Client: The target is a lipocalin-like protein from Prolixibacter. Its sequence: MTGRTILLGLLLFIAAQPGCKKNDDLPPEKQILGVWVSTSTEDILDFTDEDTFYKSNKNIHEPYRYQLEKDSIEIQYVGESFIAVPPTKHKYTISGSRLTIDFASKHCFGFPTELLTFVKR

The starting design is a 94-residue minibinder: SLFEALKKLLKKKKPTADELDIIVDLFIDLIKSNPKIQAYINDDDANKYVKKLEKFAKKLEDGEESDDEEDEDLEKLQQQMMNDMDYLEHIENQ

Modelled complex:
């Protein structure tokens, strides 16, 4: 047996693995990036980088800071307001093209007090 | 309630000068009558919102025709104030 035969067998084994058709194997920090459309409101969330997303609704485009933790997302409105808005933490799930954030348990500035579901654009 | 009355006016498209003046009055009354929310308010920033509303109201009183950019600016201000009112109402109800 030659080393070339073993290498060819290894390459064929690697090439025979099923391709990943979904992004659910990525860490949440990578999965969340991009544009998400609410299933129940007119909100569109654009997670542009690791600490910032923008909420759009018709004429409104508002910046938020966020930080992912294991089971929660910390969110803070950082746009214009006469209110000093503190950060809040919310349970979230992310799987494939669905993002769910629990705004019902704690109010987040600019969001309704509901469990919101978003679908990846 | 003052929150309900104010939010109803903020939802109106193309409010009149009188309606904008009422919005300003209700906004000031809400802040003055509610010490619980006052701790969350930056007075200088609140005054900026009042001045913007008064500028739009004066333009309408003077009969000046607004363009599309000015209409969008007012709608943006109304929605920003709606978000603020929803948050403050939540704080009051805690």
């Amino acid at each position: 047996m030659t080393g070339r035969t073993i290498l060819l067998g290894l390459l064929l084994f690697i090439a025979a693995q099923p391709g990943c058709k979904k992004n659910d194997d990525l860490p949440p920090e990578k999965q969340i990036l991009g544009v998400w459309v609410s299933t129940s409101t007119e909100d569109i969330l654009d997670f542009t980088d690791e600490d910032t997303f923008y909420k759009s609704n018709k004429n409104i485009h508002e910046p938020y800071r966020y930080q992912l933790e294991k089971d929660s997302i910390e969110i803070q409105y950082v746009g214009e307001s006469f209110i000093a808005v503190p950060p809040t933490k919310h349970k979230y799930t992310i799987s494939g093209s669905r993002l769910t954030i629990d705004f019902a348990s704690k109010h987040c500035f600019g969001f309704p007090t509901e469990l919101l579901t978003f679908v990846k654009r | 309630s003052l929150f309900e009355a104010l939010k109803k006016l903020l939802k109106k498209k193309k409010p009149t000068a009188d309606e904008l003046d009422i919005i300003v009055d209700l906004f000031i009354d809400l802040i003055k009558s509610n010490p619980k929310i006052q701790a969350y308010i930056n007075d200088d920033d609140a005054n900026k919102y009042v001045k913007k509303l008064e500028k739009f109201a004066k333009k309408l009183e003077d009969g000046e025709e607004s363009d599309d950019e000015e209409d969008e600016d007012l709608e943006k201000l109304q929605q920003q104030m709606m978000n603020d009112m929803d948050y403050l109402e939540h704080i009051e109800n805690q």

Where does it sit?

Consultant: Mainly on the target's loops around Phe82, His107 and Phe109, beside strand residues Ile60 and Glu62. All structures and outcomes here are computed predictions, untested by experiment.

Client: The first step puts phenylalanine in place of Tyr49, in the binder's third helix. What happens?

Consultant: Predicted binding is improved, so this becomes the baseline, the design that further mutations build on. The ring keeps target Phe82 and adds Ser81, while binder Lys52 gains a salt bridge to target Glu80. Shedding the hydroxyl may let it settle against the loop.

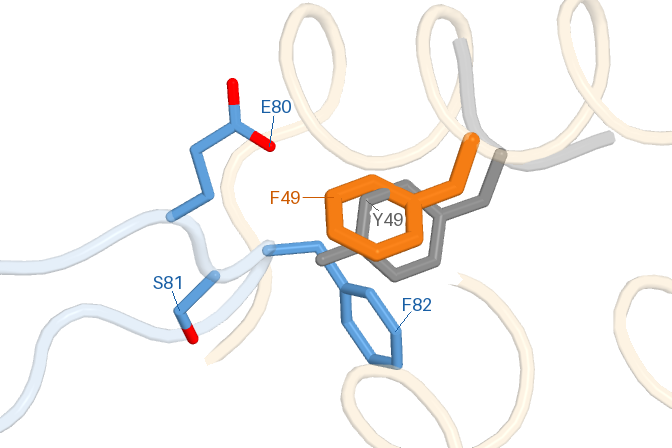
Phenylalanine in place of Tyr49 near target Glu80, Ser81 and Phe82, with the old side chain gray, the new orange and target residues blue. Dashes in these pictures mark polar contacts in a single prediction; the text follows the consensus of the predictions, so the two can differ.

Client: What about leucine in place of Phe27, in the second helix, with lysine in place of Asn83, in the fourth?

Consultant: Predicted binding is essentially unchanged, and neither is kept. Leucine still meets target Phe82, while lysine trades packing against target Phe109 for a salt bridge with Glu62, possibly an even exchange.

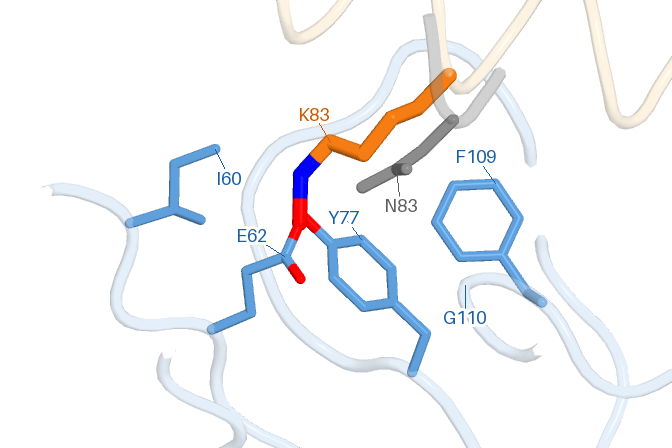
Lysine in place of Asn83, near target Glu62 and Phe109.

Client: And phenylalanine in place of loop residue Ile41, with asparagine in place of Asp84 in the fourth helix?

Consultant: The pair comes out about level in the prediction, so the baseline stays. Both positions still touch target Phe82, and contact with target Ile83 is gained at 41 but lost at 84.

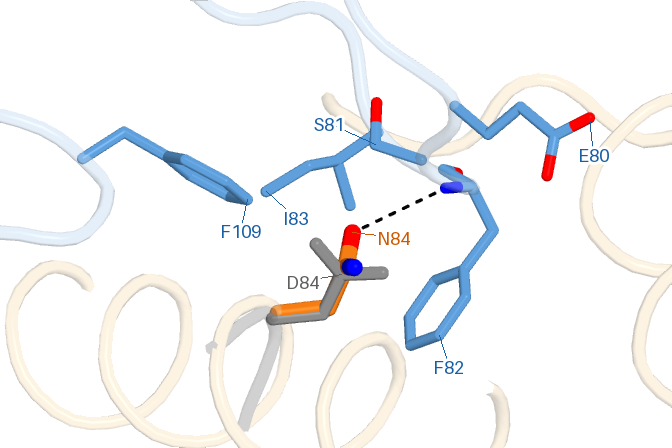
Asparagine in place of Asp84, near target Ser81, Phe82 and Ile83.

Client: Serine in place of Asp67, in a loop?

Consultant: The modelled interaction is much the same, and aspartate stays. Neither residue steadily touches the target, though binder Lys52 loses its salt bridge.

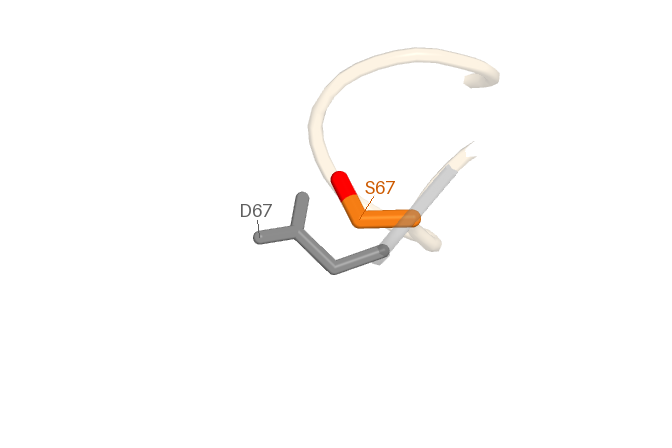
Serine in place of Asp67, with no target residue close enough to draw.

Client: How about serine in place of Lys76, in the fourth helix?

Consultant: It roughly ties by the score and is not adopted. Lysine only grazes target Asn59 and serine makes no lasting contact, so there seems little to lose.

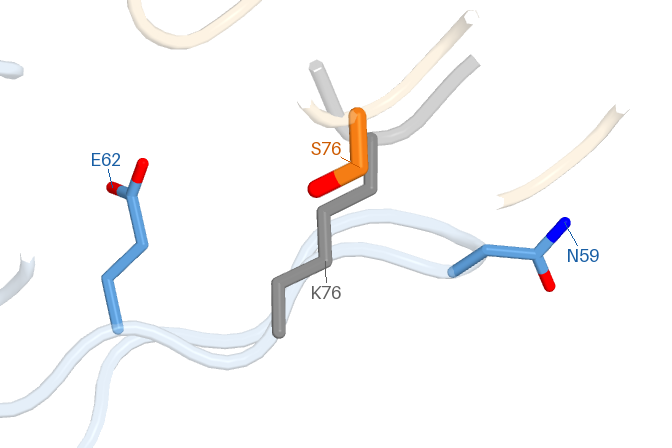
Serine in place of Lys76, near target Asn59 and Glu62.

Client: Further along that helix, glutamate in place of Met81?

Consultant: Predicted binding is sharply reduced, so methionine stays. It lies against target Phe82, whereas the mutant cannot be placed reliably. Burying a charge beside that ring is probably costly.

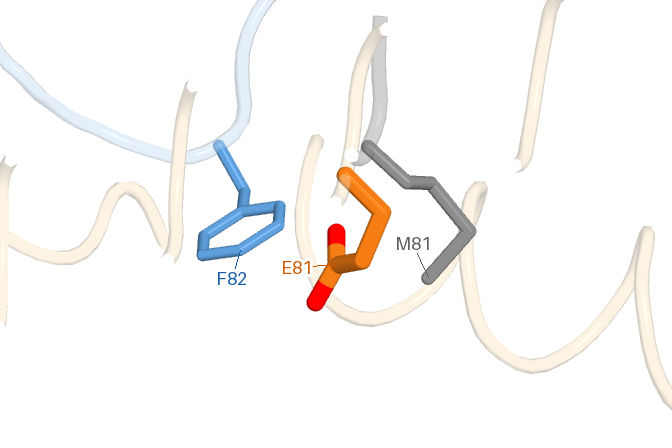
Glutamate in place of Met81, near target Phe82.

Client: In the same helix, histidine in place of Tyr87?

Consultant: That is far less likely to bind, by the model, and is dropped. Tyrosine spans target Ile83, His107 and Phe109; with histidine, the binder's placement is uncertain. A smaller, more polar ring may cover this largely hydrophobic patch poorly.

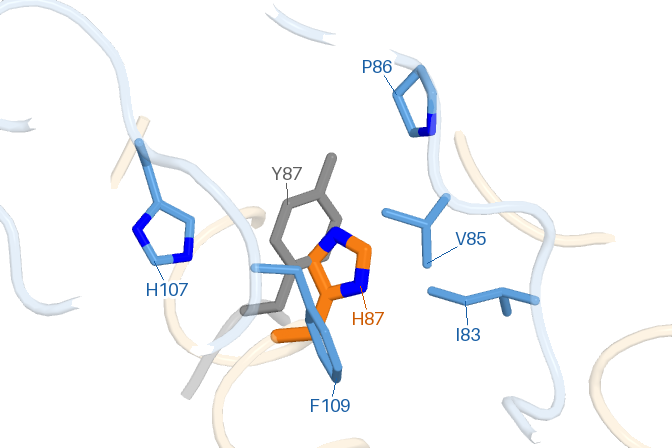
Histidine in place of Tyr87, near target Ile83, His107 and Phe109.

Client: What of valine in place of Phe27, with tyrosine in place of His90 near the fourth helix's end?

Consultant: The pair comes out ahead in the prediction, and both join the baseline. Position 27 lets go of target Phe82, which gains binder Ala46 but loses Met81. Tyrosine, like histidine, rests against target His107. Its larger ring may fit better, but this step cannot separate the two mutations.

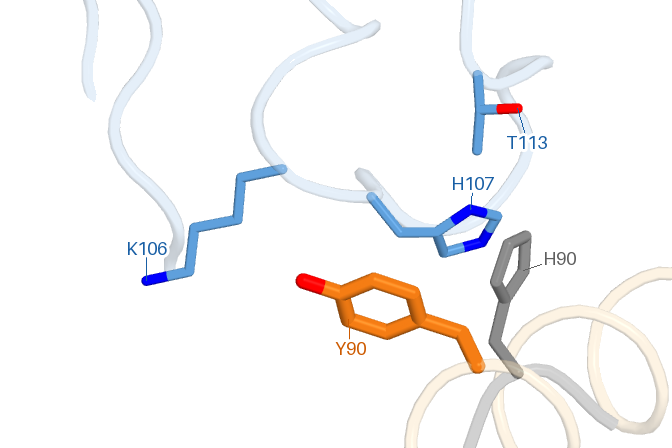
Tyrosine in place of His90, near target Lys106 and His107.

Client: Glutamine in place of Asp84?

Consultant: The modelled interaction gets much stronger, making this the baseline. Aspartate hydrogen-bonds to target Ser81 and touches Phe82 and Ile83. Glutamine keeps all that, adding packing against Ser81 and Phe109 and a hydrogen bond to Phe82's backbone. Binder Gln80 also bonds to target Glu80, and binder Met81 regains Phe82. A longer, neutral side chain plausibly suits this greasy spot; the shorter asparagine brought no gain earlier, though it came with another mutation.

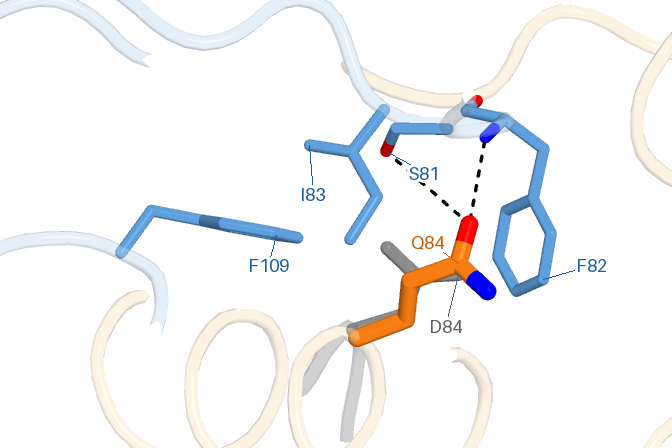
Glutamine in place of Asp84, near target Ser81, Phe82, Ile83 and Phe109.

Client: One helical turn on, glutamine in place of Leu88?

Consultant: It is far inferior by the score, so leucine remains. Leucine covers target Phe82 and Ile83, while glutamine holds neither, and binder Ile41 loses Phe82 too. This position appears to need a nonpolar side chain.

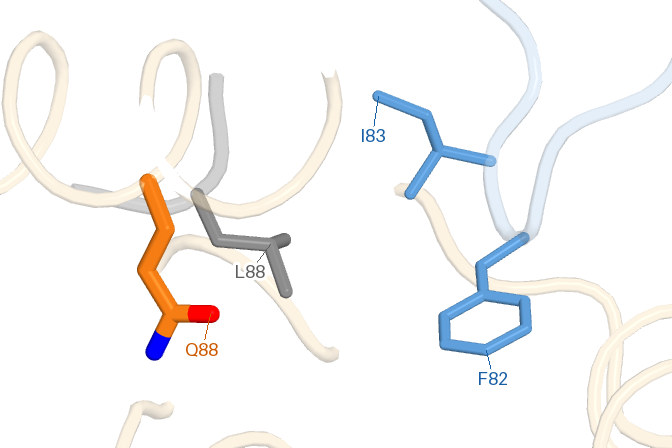
Glutamine in place of Leu88, near target Phe82 and Ile83.

Client: And glutamine in place of Tyr90?

Consultant: Predicted binding is greatly reduced, and the baseline holds. Glutamine still touches target His107, but binder Gln80 loses target Glu80 and binder Met81 loses target Phe82. A broad ring may help seat the whole helix.

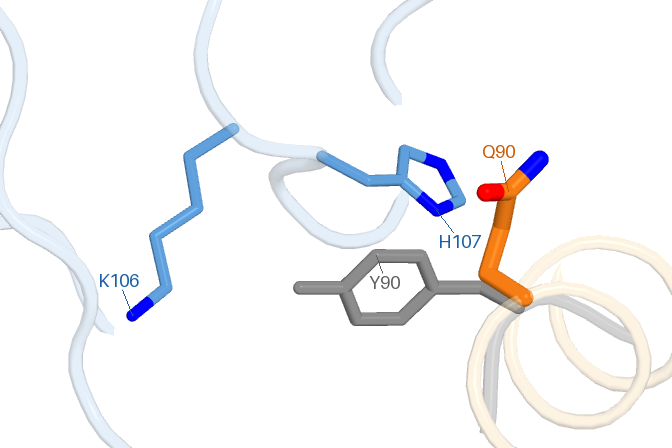
Glutamine in place of Tyr90, near target Lys106 and His107.

Client: Earlier in that helix, tyrosine in place of Glu75?

Consultant: It falls behind in the prediction and is set aside. Glutamate has no stable contact in the baseline. Tyrosine reaches target Lys58 and Ile60, but binder Gln80 loses hydrogen bonds to target Glu62 and Glu80, which may outweigh the new packing.

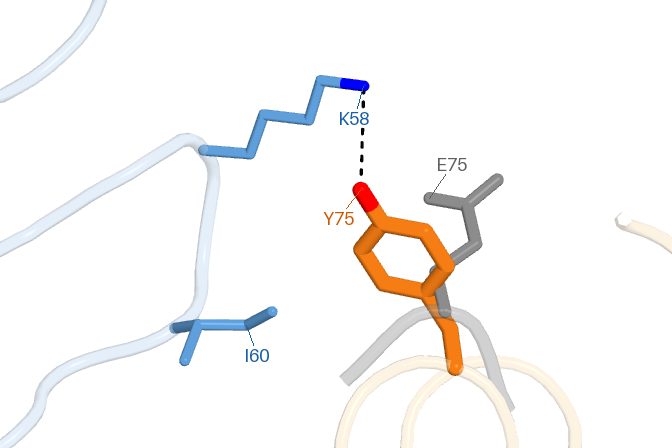
Tyrosine in place of Glu75, near target Lys58 and Ile60.

Client: What if histidine returns in place of Tyr90?

Consultant: The modelled interaction gets weaker, so tyrosine stays. Both meet target His107, and the contacts do not explain the difference. This reversal does isolate position 90, showing that tyrosine itself helps the prediction.

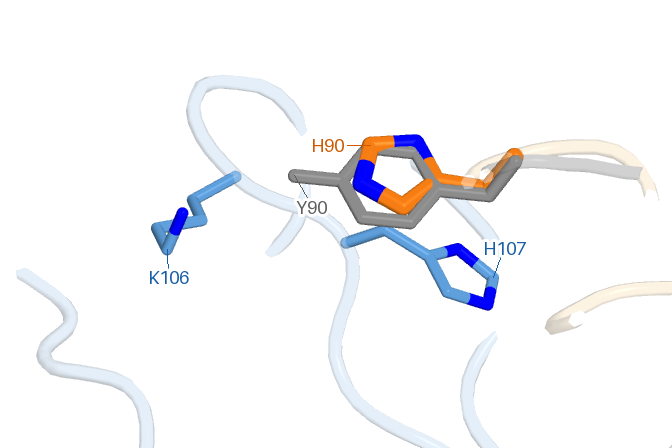
Histidine in place of Tyr90, near target Lys106 and His107.

Client: Serine in place of Ala46, in the third helix, with leucine in place of Glu72, in the fourth?

Consultant: Together they come out far behind in the prediction, and neither is kept. Serine still touches target Phe82, while position 72 loses target Asn59. Either that loss or a hydroxyl beside the hydrophobic ring could be responsible.

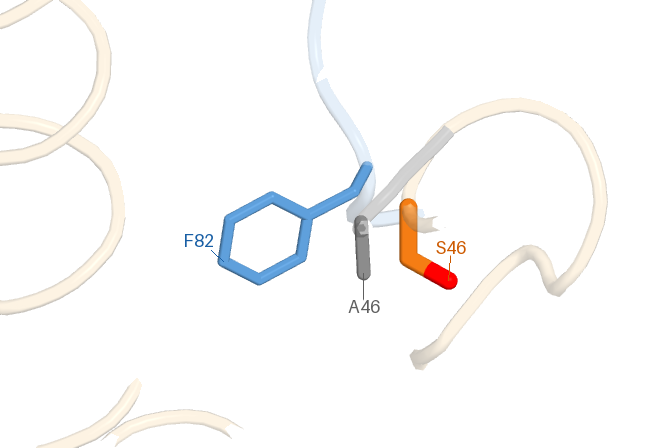
Serine in place of Ala46, near target Phe82.

Client: How does leucine in place of Phe49 fare, with arginine in place of Glu72?

Consultant: By the model, that design is much less likely to bind, and it is discarded. Leucine keeps target Phe82 but loses Glu80 and Ser81, and arginine loses target Asn59. Reduced coverage of the loop may matter, though so may the charge reversal.

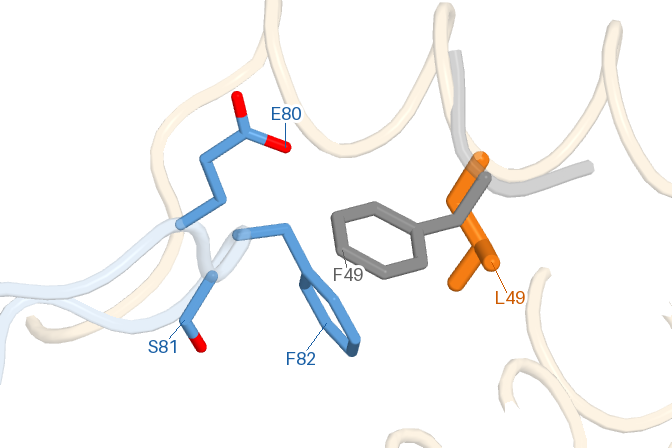
Leucine in place of Phe49, near target Glu80, Ser81 and Phe82.

Client: Phenylalanine in place of Tyr87?

Consultant: This is superior by the score and becomes the baseline. Both rings touch target Ile83, Pro86, His107 and Phe109, so contacts alone give no reason. The patch may prefer a less polar ring, consistent with histidine's poor showing.

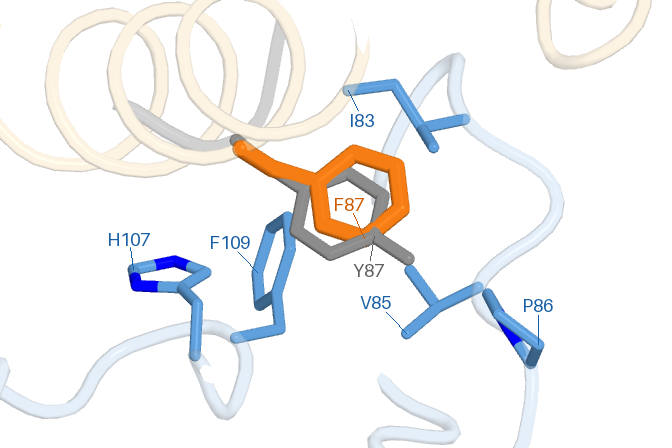
Phenylalanine in place of Tyr87, near target Ile83, Pro86, His107 and Phe109.

Client: Back in the binder's loop, leucine in place of Ile41?

Consultant: Predicted binding is heavily reduced, so isoleucine remains. Either touches target Phe82, which now also meets binder Met85, while binder Gln80 loses its bond to target Glu80. These shifts hardly explain so large a drop.

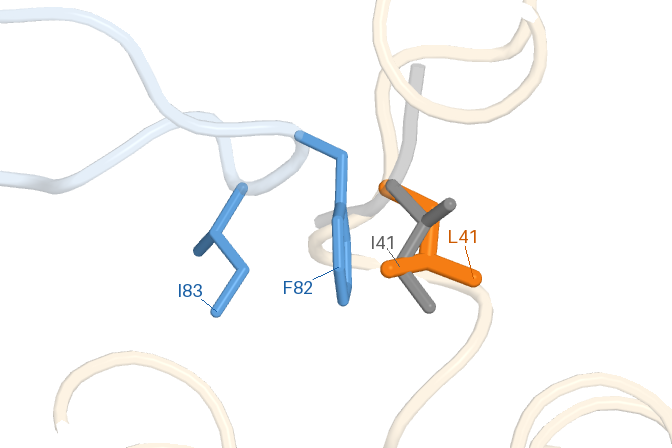
Leucine in place of Ile41, near target Phe82 and Ile83.

Client: With Phe87 now in the binder, what about glutamine in place of Tyr90?

Consultant: The modelled interaction again gets much weaker, and tyrosine is retained. Contact with target His107 survives, but binder Gln80 loses target Glu80 as before, supporting the idea that the ring steadies this helix.

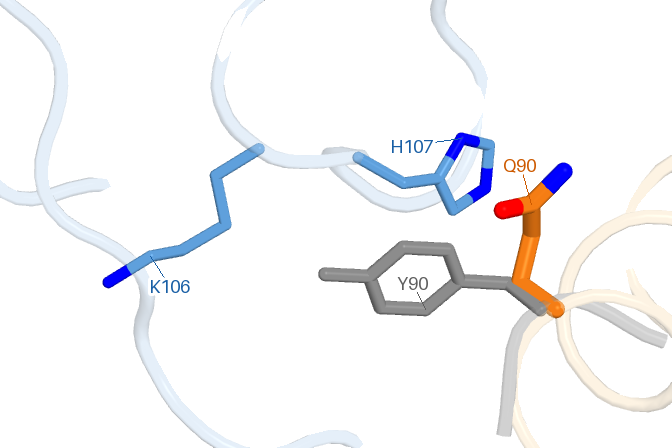
Glutamine in place of Tyr90, beside target Lys106 and His107.

Client: And valine in place of Ile41?

Consultant: Predicted binding is about unchanged, so the baseline stands. Valine keeps the contact with target Phe82, and binder Met85 adds one. Valine shares isoleucine's branching near the backbone, which leucine lacks, but that can only be a partial explanation, since phenylalanine was tolerated in an earlier pair.

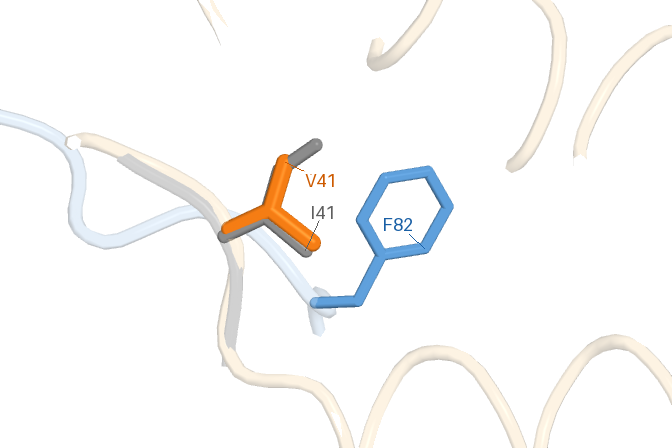
Valine in place of Ile41, near target Phe82.

Client: Which design is best overall?

Consultant: The one carrying Val27, Phe49, Gln84, Phe87 and Tyr90. It comes out far ahead of the start in the prediction, with a confidently modelled interface. Its sequence: SLFEALKKLLKKKKPTADELDIIVDLVIDLIKSNPKIQAYINDDDANKFVKKLEKFAKKLEDGEESDDEEDEDLEKLQQQMMNQMDFLEYIENQ

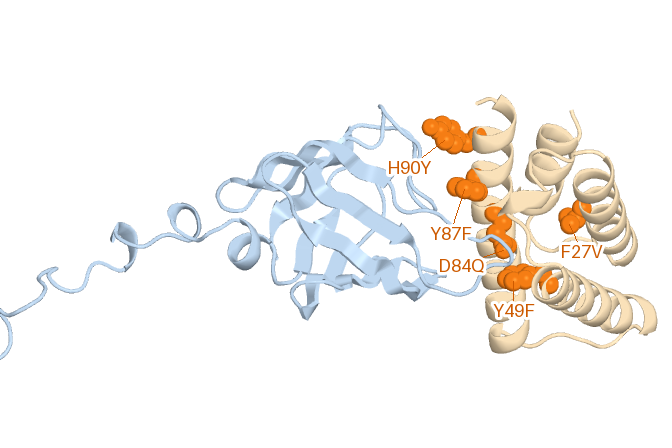
The final complex, with the target pale blue, the binder pale orange and side chains that differ from the start as orange spheres.

Client: So what does this target want from a binder?

Consultant: The predictions favor a largely nonpolar surround for target Phe82, formed by binder Ile41, Ala46, Phe49 and Met81, with Leu88 against target Ile83. Binder Tyr40 and Asn42 hold that target loop through backbone hydrogen bonds, while binder Lys52 and Gln80 engage target Glu80. Along the fourth helix, they favor glutamine at 84 for both hydrogen bonding and packing, phenylalanine at 87 over the hydrophobic patch, and tyrosine at 90 against target His107.

They disfavor a negative charge at binder position 81, polar replacements at 87 and 88, smaller residues at 90, leucine at 41 and tyrosine at 75. Added contacts alone do not ensure better predicted binding.